Scientist: The target is a Bacillus protein, the microcin J25-processing protein McjB C-terminal domain-containing protein.

Target sequence: MKKRALVKNHEYFTTVHAFVRMMLLNYDFEEAYEKIAIHLFPLYASAKQRGAGLLDIDELHRNGEYLYSLDEDDHLVTSCVSIALTIQSILFSNGSDADLMIGVKKIDDKLFSHAWVQMENGKSIDPNHKNKNLKVLQTYKMSAYAERWVLSLV

Starting binder: MGFLEILRRFIEAIRNEVESPENFPEAFEEFHEYVLENGFDEDEDEDDEEYREELEELLDELNEVVREKERKWR

In silico complex, binder last:
């Protein structure tokens, strides 16, 4: 295997990405998303209670770029959905309730779709820079899915 | 328990997920708690070439085991 350039915390991002890929493989997207949100909710709640700050946004971008680069090695298949969901999961686990964004646009009569993350402060994290001029069709927020489950237990 | 051991357990849980479907989420939770307890700033032996080689081999194995699952009919 090619030795890739070491990015700080790449092992963490790679491992979360593997988990996300396995969840998306074993469940429909909505079910996988709900299960991930429920699984991560205790970490989110704990981090939020402690007043944990946001991760370094440059670290999020660099690791997102790293995950995309794995596709370019001819040995991996990686999608924008799984990478965006990975970044969202890491943010959620650290107390940040970002949005997963799904957008589309028409290019030469063909539909282009893309996924990325938008942080609570409005900044976007799109490591492959393809979210320009997209119409947002859907957004997903993990707290909404996890809180619905928690309230149903009462 | 160290990071490499937790990562090995997660890889094995993925490899055997059909037989024990709850194992990989549980192994991931253990991994996740380890990372959060030790912080994102903990670089385990960055200057230890043997450690880094083993880490990269495990990450390659992790990616391969997931890819094998994805290739089935995706």
């Amino acid at each position: 295997m090619k030795k890739r350039a070491l990015v700080k915390n790449h092992e963490y991002f790679t491992t979360v990405h593997a988990f996300v890929r396995m969840m998306l493989l074993n469940y429909d997207f909505e079910e996988a998303y709900e299960k991930i949100a429920i699984h991560l909710f205790p970490l989110y709640a704990s981090a939020k209670q402690r007043g944990a700050g946001l991760l370094d946004i440059d670290e999020l971008h660099r690791n997102g770029e790293y995950l995309y680069s794995l596709d370019e090695d001819d040995h991996l298949v990686t999608s924008c959905v799984s990478i965006a969901l990975t970044i969202q999961s890491i943010l959620f686990s650290n107390g940040s309730d970002a949005d997963l964004m799904i957008g589309v646009k028409k290019i030469d009569d063909k539909l282009f779709s893309h996924a990325w993350v938008q942080m609570e402060n409005g900044k976007s994290i799109d490591p492959n820079h393809k979210n320009k001029n997209l119409k947002v069709l859907q957004t997903y927020k993990m707290s909404a899915y996890a809180e619905r489950w928690v309230l149903s237990l009462v | 328990m160290g990071f490499l051991e937790i990562l090995r357990r997660f890889i094995e849980a993925i490899r055997n997920e059909v037989e024990s479907p709850e194992n990989f989420p549980e192994a991931f939770e253990e991994f996740h708690e380890y990372v959060l307890e030790n912080g994102f700033d903990e670089d385990e032996d960055e200057d230890d070439e043997e450690y880094r080689e083993e880490l990269e081999e495990l990450l390659d194995e992790l990616n391969e085991v997931v890819r094998e699952k994805e290739r089935k009919w995706r």

Colleague: All structures and binding effects here are predictions from evaluating modelled interfaces, not measurements.

Scientist: The first trial is Ile6→Leu in the binder's first helix, where the isoleucine makes no lasting contact with the target. What happens?

Colleague: It is predicted to be neutral. Leucine also stays off the interface. A salt bridge appears elsewhere, between binder Arg67 and target Asp74, but the starting design remains the reference.

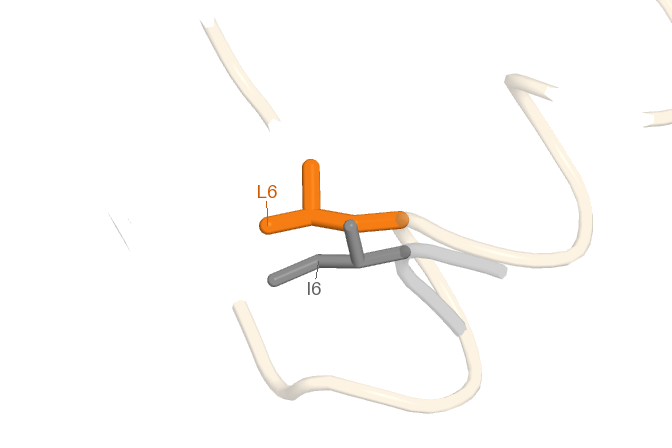
Ile6→Leu with no target residue near enough to draw; close-ups show old side chains gray, new ones orange and target residues blue. Here and below, any dashes link polar atoms that lie close in one sampled model; the description keeps to bonds found in a majority of the models.

Scientist: What about Asn63→Phe in the third helix? The asparagine hydrogen-bonds to target Arg21.

Colleague: That is computed to be highly unfavorable, and no reliable binding arrangement emerges. Phenylalanine cannot make that bond and may be too bulky here.

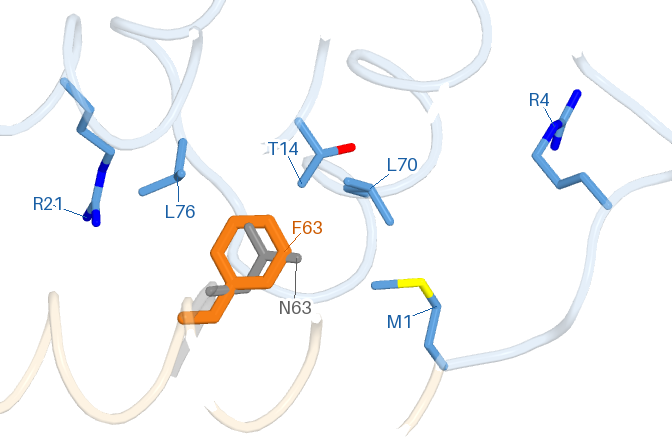
Asn63→Phe with target residues including Arg4, Thr14 and Arg21.

Scientist: Val66, on the same helix, rests against target Ala18, Arg21 and Met22. How does Val66→Trp fare?

Colleague: Predicted affinity decreases sharply, and the binder's placement becomes uncertain. Valine probably fits a shallow space that cannot hold an indole ring.

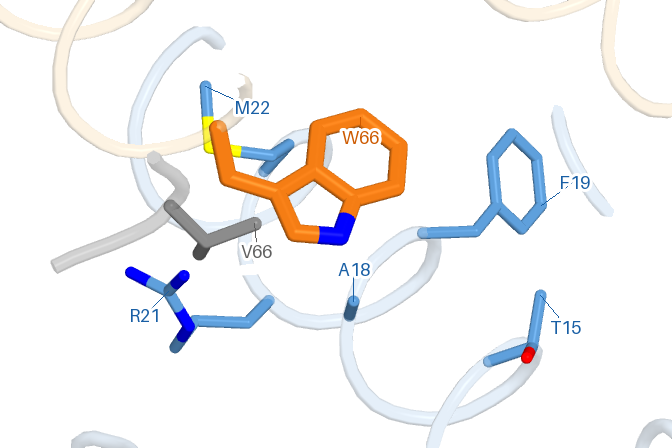
Val66→Trp with target Thr15, Ala18, Phe19, Arg21 and Met22.

Scientist: Next is Phe28→Leu/Glu29→Asp in the second helix. Phe28 contacts target Thr15, Val16, Phe19 and His39, and Glu29 also meets that histidine.

Colleague: The pair is predicted to destabilize the complex severely, leaving no trustworthy structure. Both side chains shrink and may fall short of their partners, but this trial cannot separate their effects.

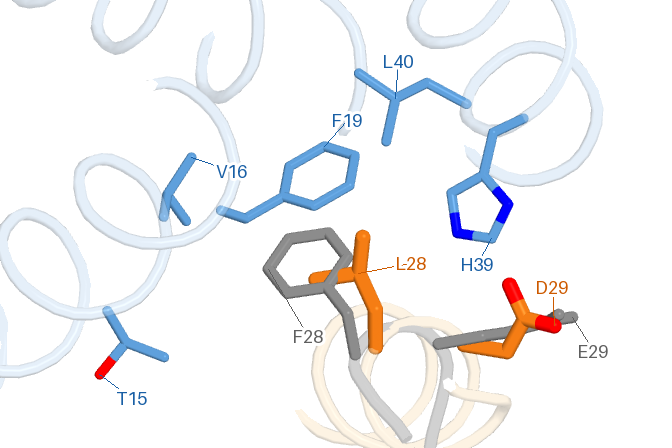
Phe28→Leu/Glu29→Asp with target Thr15, Val16, Phe19, His39 and Leu40.

Scientist: And Phe40→Asn/Asn63→Gln? Phe40, in a loop, touches target Asn9, Tyr12 and Leu55, while Asn63 bonds to target Arg21.

Colleague: This variant is predicted to bind far more weakly, with no dependable docking. Losing the aromatic ring or lengthening the amide could each contribute.

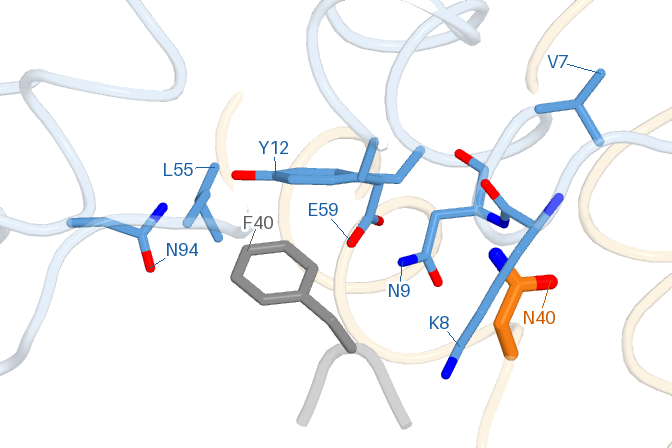
Phe40→Asn, laid onto the earlier design's pose, with target residues including Asn9, Tyr12 and Leu55.

Scientist: What does Glu29→Asp do alone, given the glutamate's contact with target His39?

Colleague: It is predicted to be strongly deleterious, again without a credible complex. The charge is unchanged, so shorter reach or aspartate's poorer helix propensity may be responsible. The earlier double mutation therefore says little about Leu28.

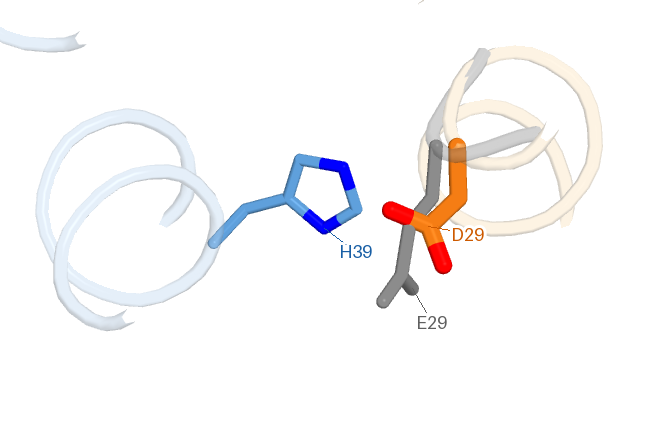
Glu29→Asp with target His39.

Scientist: Consider Phe28→Tyr/His32→Tyr. Phe28 occupies the patch around target Val16 and Phe19. His32, a turn along, hydrogen-bonds to target Tyr12 and Ser93 and touches Leu43.

Colleague: Predicted affinity decreases greatly, and the binding mode is unresolved. A hydroxyl at 28 might be buried without a partner, or a tyrosine at 32 might spoil the histidine's bonding geometry.

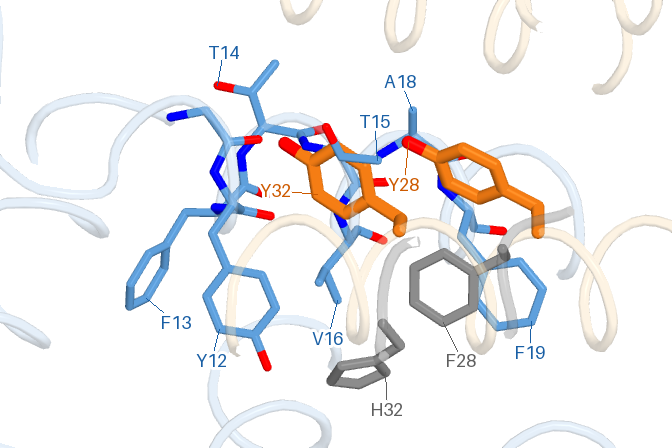
Phe28→Tyr/His32→Tyr, laid onto the earlier design's pose, with target residues including Tyr12, Thr15, Val16 and Phe19.

Scientist: How about Leu59→Thr/Lys69→Met in the third helix? Leu59 lies against target Glu11 and Thr14, and Lys69 against target Met22.

Colleague: That is computed to be unfavorable. Met69 keeps its partner, but Thr59 retains only target Glu11. Hydrogen bonds from binder Glu56 to target His10 and binder Asn63 to target Arg21 also disappear. The smaller threonine may seat this helix less well, though neither mutation is isolated.

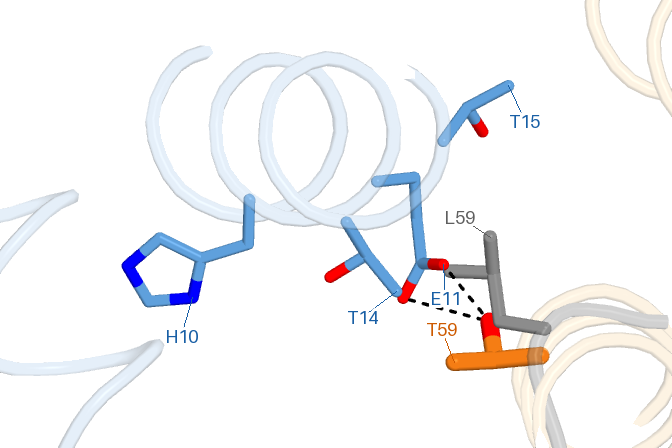
Leu59→Thr with target His10, Glu11, Thr14 and Thr15.

Scientist: Then there is Phe10→Tyr/Glu70→Trp. Phe10, in the first helix, contacts target Thr15, Ala18 and Phe19. Glu70, in the third, forms a salt bridge with target Arg21.

Colleague: The complex is predicted to be heavily destabilized, and the binder finds no convincing position. The pair puts a hydroxyl into a largely nonpolar patch and removes a charge partner; either could be costly.

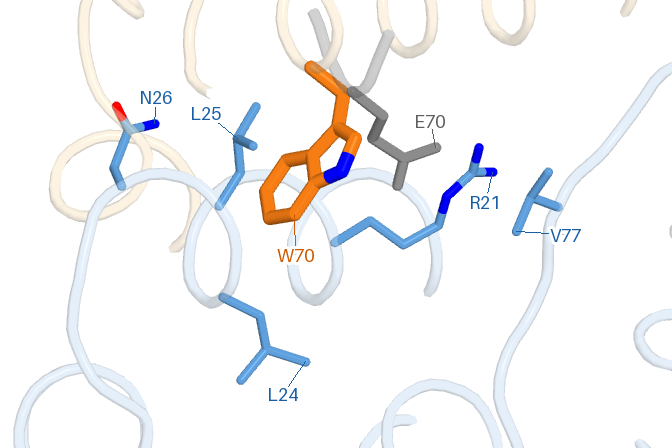
Glu70→Trp, laid onto the earlier design's pose, with target residues including Arg21, Leu25 and Val77.

Scientist: Glu33, in the second helix, has no persistent target contact. What comes of Glu33→Arg?

Colleague: It is predicted to be beneficial, and this design becomes the reference. Arginine forms no firm contact either, so the contacts don't explain the gain. Reducing the binder's considerable negative charge is one possibility.

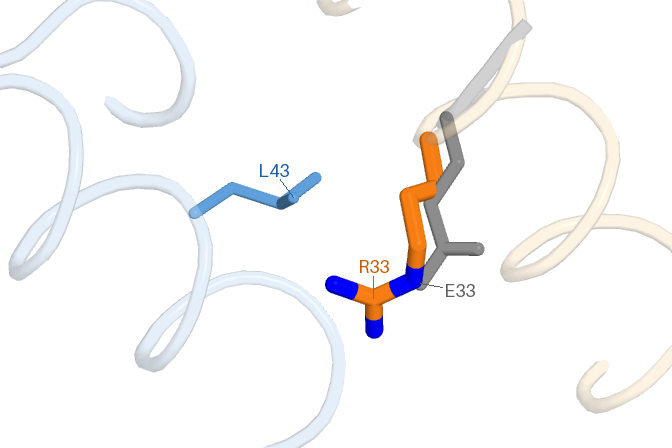
Glu33→Arg with target Leu43.

Scientist: On that background comes Glu29→Met/Lys69→Ala. Glu29 now hydrogen-bonds to target His39 as well as touching it, and Lys69 meets target Met22.

Colleague: Predicted affinity increases, so both mutations join Arg33 in the reference. Met29 gives up the hydrogen bond but touches target His39 and Leu43. Ala69 still reaches target Met22, and binder Glu70 gains contact with target Leu25. With the aspartate result, this suggests that reach matters more than charge at 29, though the credit belongs to the pair.

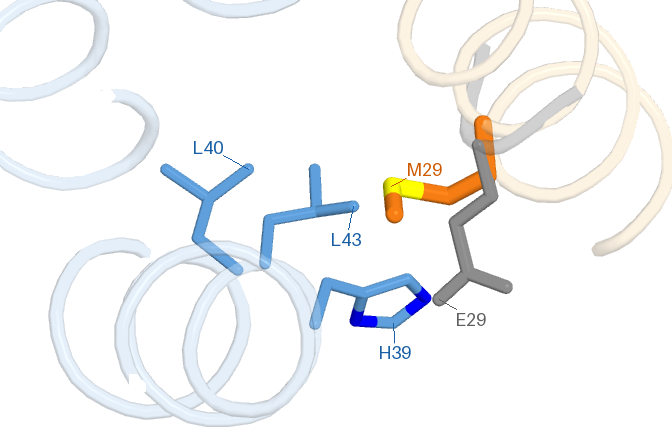
Glu29→Met with target His39, Leu40 and Leu43.

Scientist: What of Val18→Pro/Asp60→Glu, in the first and third helices? Neither residue consistently touches the target in this reference.

Colleague: The variant is predicted to bind more weakly. The binder settles differently, with Pro18 grazing target Met22 and Asn26 and Glu60 still unengaged. Proline lacks a backbone amide hydrogen and may distort the helix, but its effect isn't isolated.

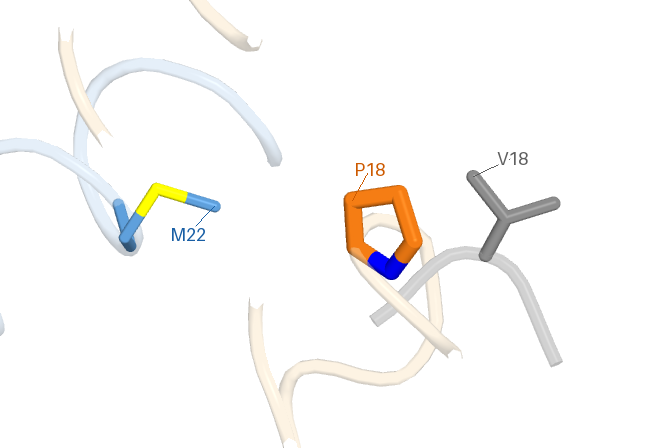
Val18→Pro with target Met22, the old binder laid onto the new pose.

Scientist: Arg33 just brushes target Leu43 in the reference. How does Arg33→Ile compare?

Colleague: It is computed to be unfavorable. Isoleucine makes the same faint contact, while binder Phe31 loses target Tyr12 and binder His32 loses its bond to target Ser93. Since arginine is favored over both glutamate and isoleucine, its positive charge may help here.

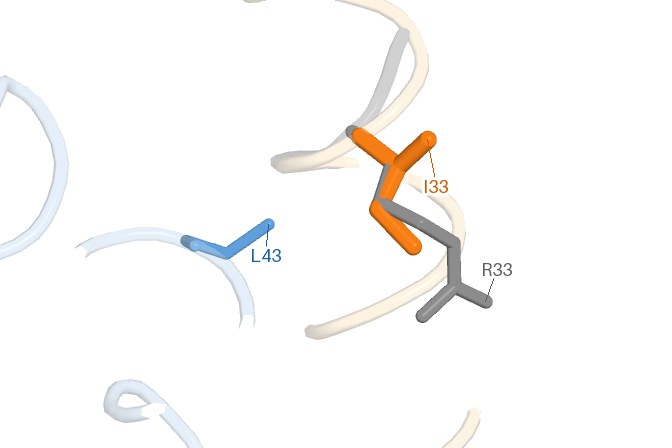
Arg33→Ile with target Leu43.

Scientist: Phe24, in the second helix, nestles against target Phe19, Met22 and Met23. What does Phe24→Trp do?

Colleague: It is predicted to be very deleterious. Tryptophan keeps target Met22 and reaches Asn26, but leaves Phe19 and Met23. Binder Pro21 picks up target Asn26 and Tyr27, while binder Glu17 loses target Met22 and binder Leu62 loses target Thr14. The larger ring seems to disturb the surrounding fit.

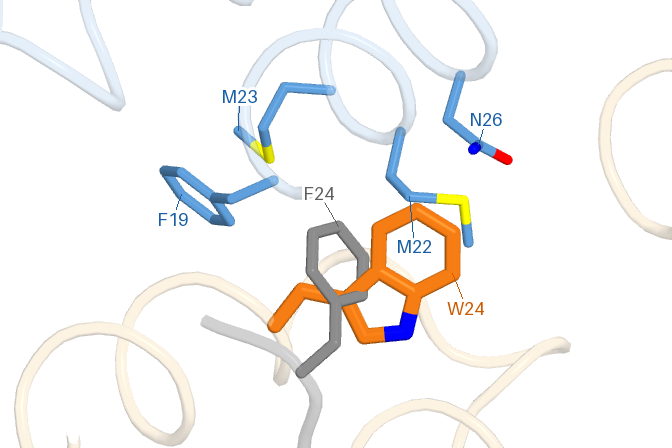
Phe24→Trp with target Phe19, Met22, Met23 and Asn26.

Scientist: And Arg74→Ser, at the binder's C-terminus, where arginine skims target Val77?

Colleague: Predicted affinity is essentially unchanged, and the reference stands. Serine drops that marginal contact, which apparently contributes little.

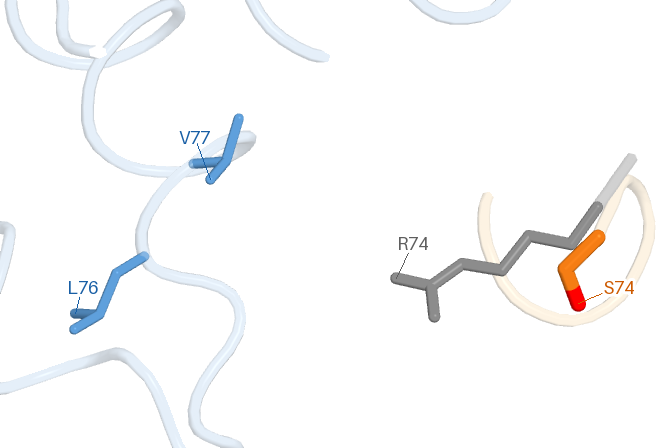
Arg74→Ser with target Leu76 and Val77.

Scientist: Take Phe10→Glu/Leu36→Phe. Phe10 lies against target Thr15 and Phe19, and Leu36, in the second helix, against target Leu43.

Colleague: This is predicted to destabilize the complex greatly, and the binder moves. Glu10 only grazes target Phe19, and Phe36 only grazes target Ser93. Binder Glu17, Phe24 and Phe40 lose target Met22, Met23 and Tyr12, respectively. A charge in a nonpolar patch is a plausible cause, as is extra bulk at 36.

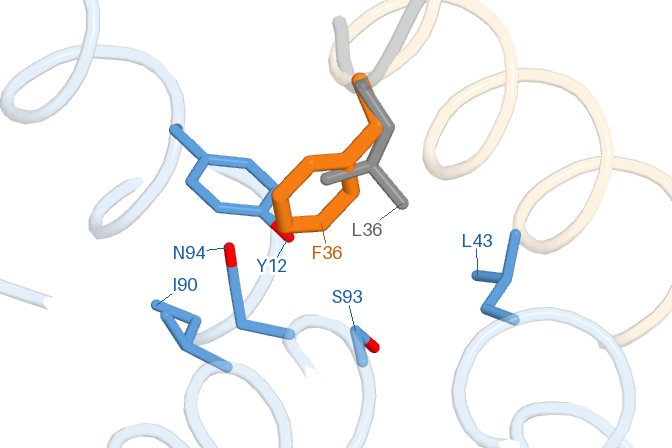
Leu36→Phe with target residues including Tyr12, Leu43 and Ser93.

Scientist: What about Ile11→Thr/Phe24→Trp? Ile11, in the first helix, stays clear of the target, while Phe24 contacts target Phe19, Met22 and Met23.

Colleague: Predicted affinity decreases. Thr11 remains off the interface, and this time tryptophan keeps the phenylalanine's partners. Yet the binder Glu17 and Leu62 contacts vanish again, and binder Glu70 loses target Leu25. The cost may lie in the ring's effect on other contacts.

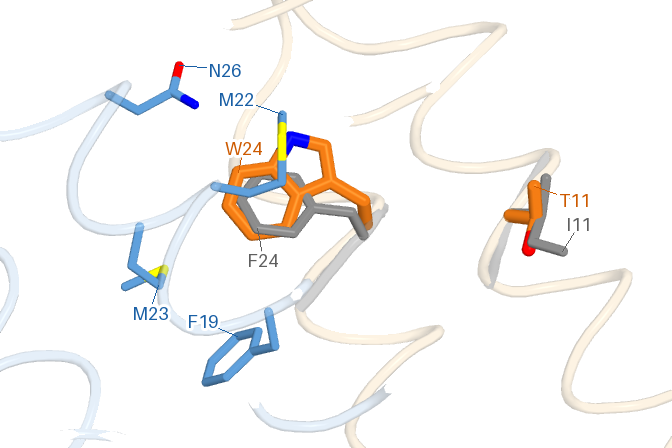
Ile11→Thr/Phe24→Trp with target Phe19, Met22, Met23 and Asn26.

Scientist: Ser20→Asn/Asp43→Glu changes binder loop residues that have no stable target contacts. What is the effect?

Colleague: It is predicted to be deleterious. Neither replacement engages the target, so the contacts offer no explanation. Altered loop conformation is conceivable.

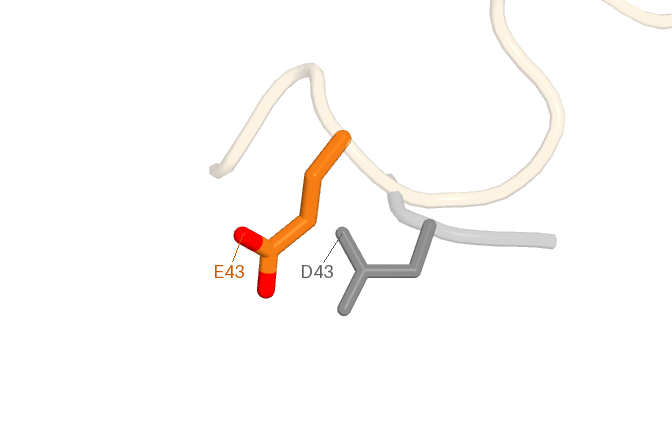
Asp43→Glu, with no target residue near enough to draw.

Scientist: How does Phe24→Trp/Phe40→Gln fare? Phe24 sits against target Phe19, Met22 and Met23, and Phe40 against target Asn9, Glu11 and Tyr12.

Colleague: It is predicted to be about neutral, so the reference stays. Trp24 touches target Met22, Met23 and Asn26, while Gln40 disengages. Binder Leu7 gains target Thr15, and binder Pro21 gains target Asn26 and Tyr27. The binder Glu17 and Leu62 contacts go again, as does the bond from binder Glu56 to target His10. The new contacts may offset the losses, so tryptophan's cost appears to depend on context.

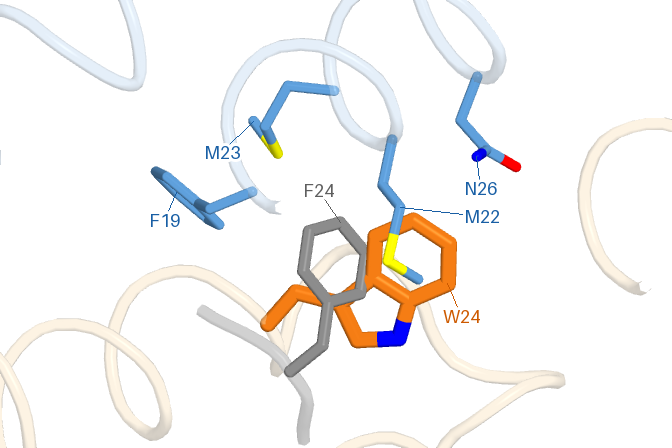
Phe24→Trp with target Phe19, Met22, Met23 and Asn26.

Scientist: Which design comes out best overall?

Colleague: The one carrying Glu29→Met/Glu33→Arg/Lys69→Ala. It is predicted to bind more tightly than the starting design, with a confidently modelled interface.

Final binder: MGFLEILRRFIEAIRNEVESPENFPEAFMEFHRYVLENGFDEDEDEDDEEYREELEELLDELNEVVREAERKWR

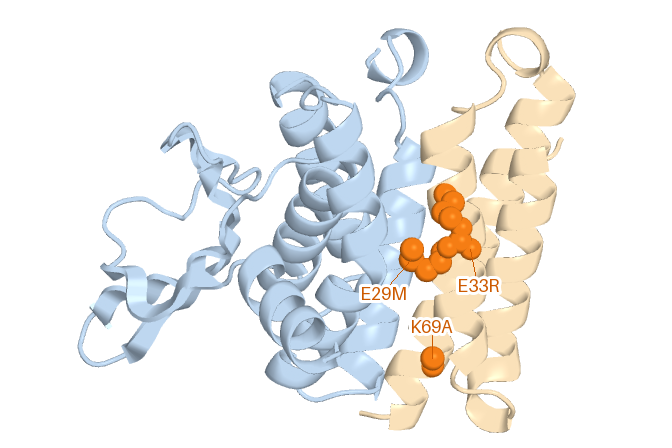
The whole final complex, with the target pale blue, the binder pale orange and side chains that differ from the start as orange spheres.

Scientist: So what does this target want from a binder?

Colleague: The predictions favor nonpolar side chains of well-matched size along the target helix running from His10 to Asn26. Binder Phe10, Phe24 and Phe28 gather around target Phe19, and binder Phe31 and Val35 cover target Tyr12. The third helix adds Leu59, Leu62 and a compact Val66, with alanine sufficient at 69. Near target His39 and Leu43, the best design has a long, flexible Met29 and Leu36, with a positive Arg33 close by.

It also keeps polar links from binder His32 to target Tyr12 and Ser93, binder Glu56 to target His10, and binder Glu70 to target Arg21, though none is tested alone.

The predictions argue against large aromatics at binder positions 63 and 66, aspartate at 29, isoleucine at 33 and, in most settings, tryptophan at 24. Paired mutations also suggest avoiding polar groups at 10 and proline at 18. Positions 6 and 74 tolerate the substitutions tried, but a residue without target contacts is not necessarily free to change.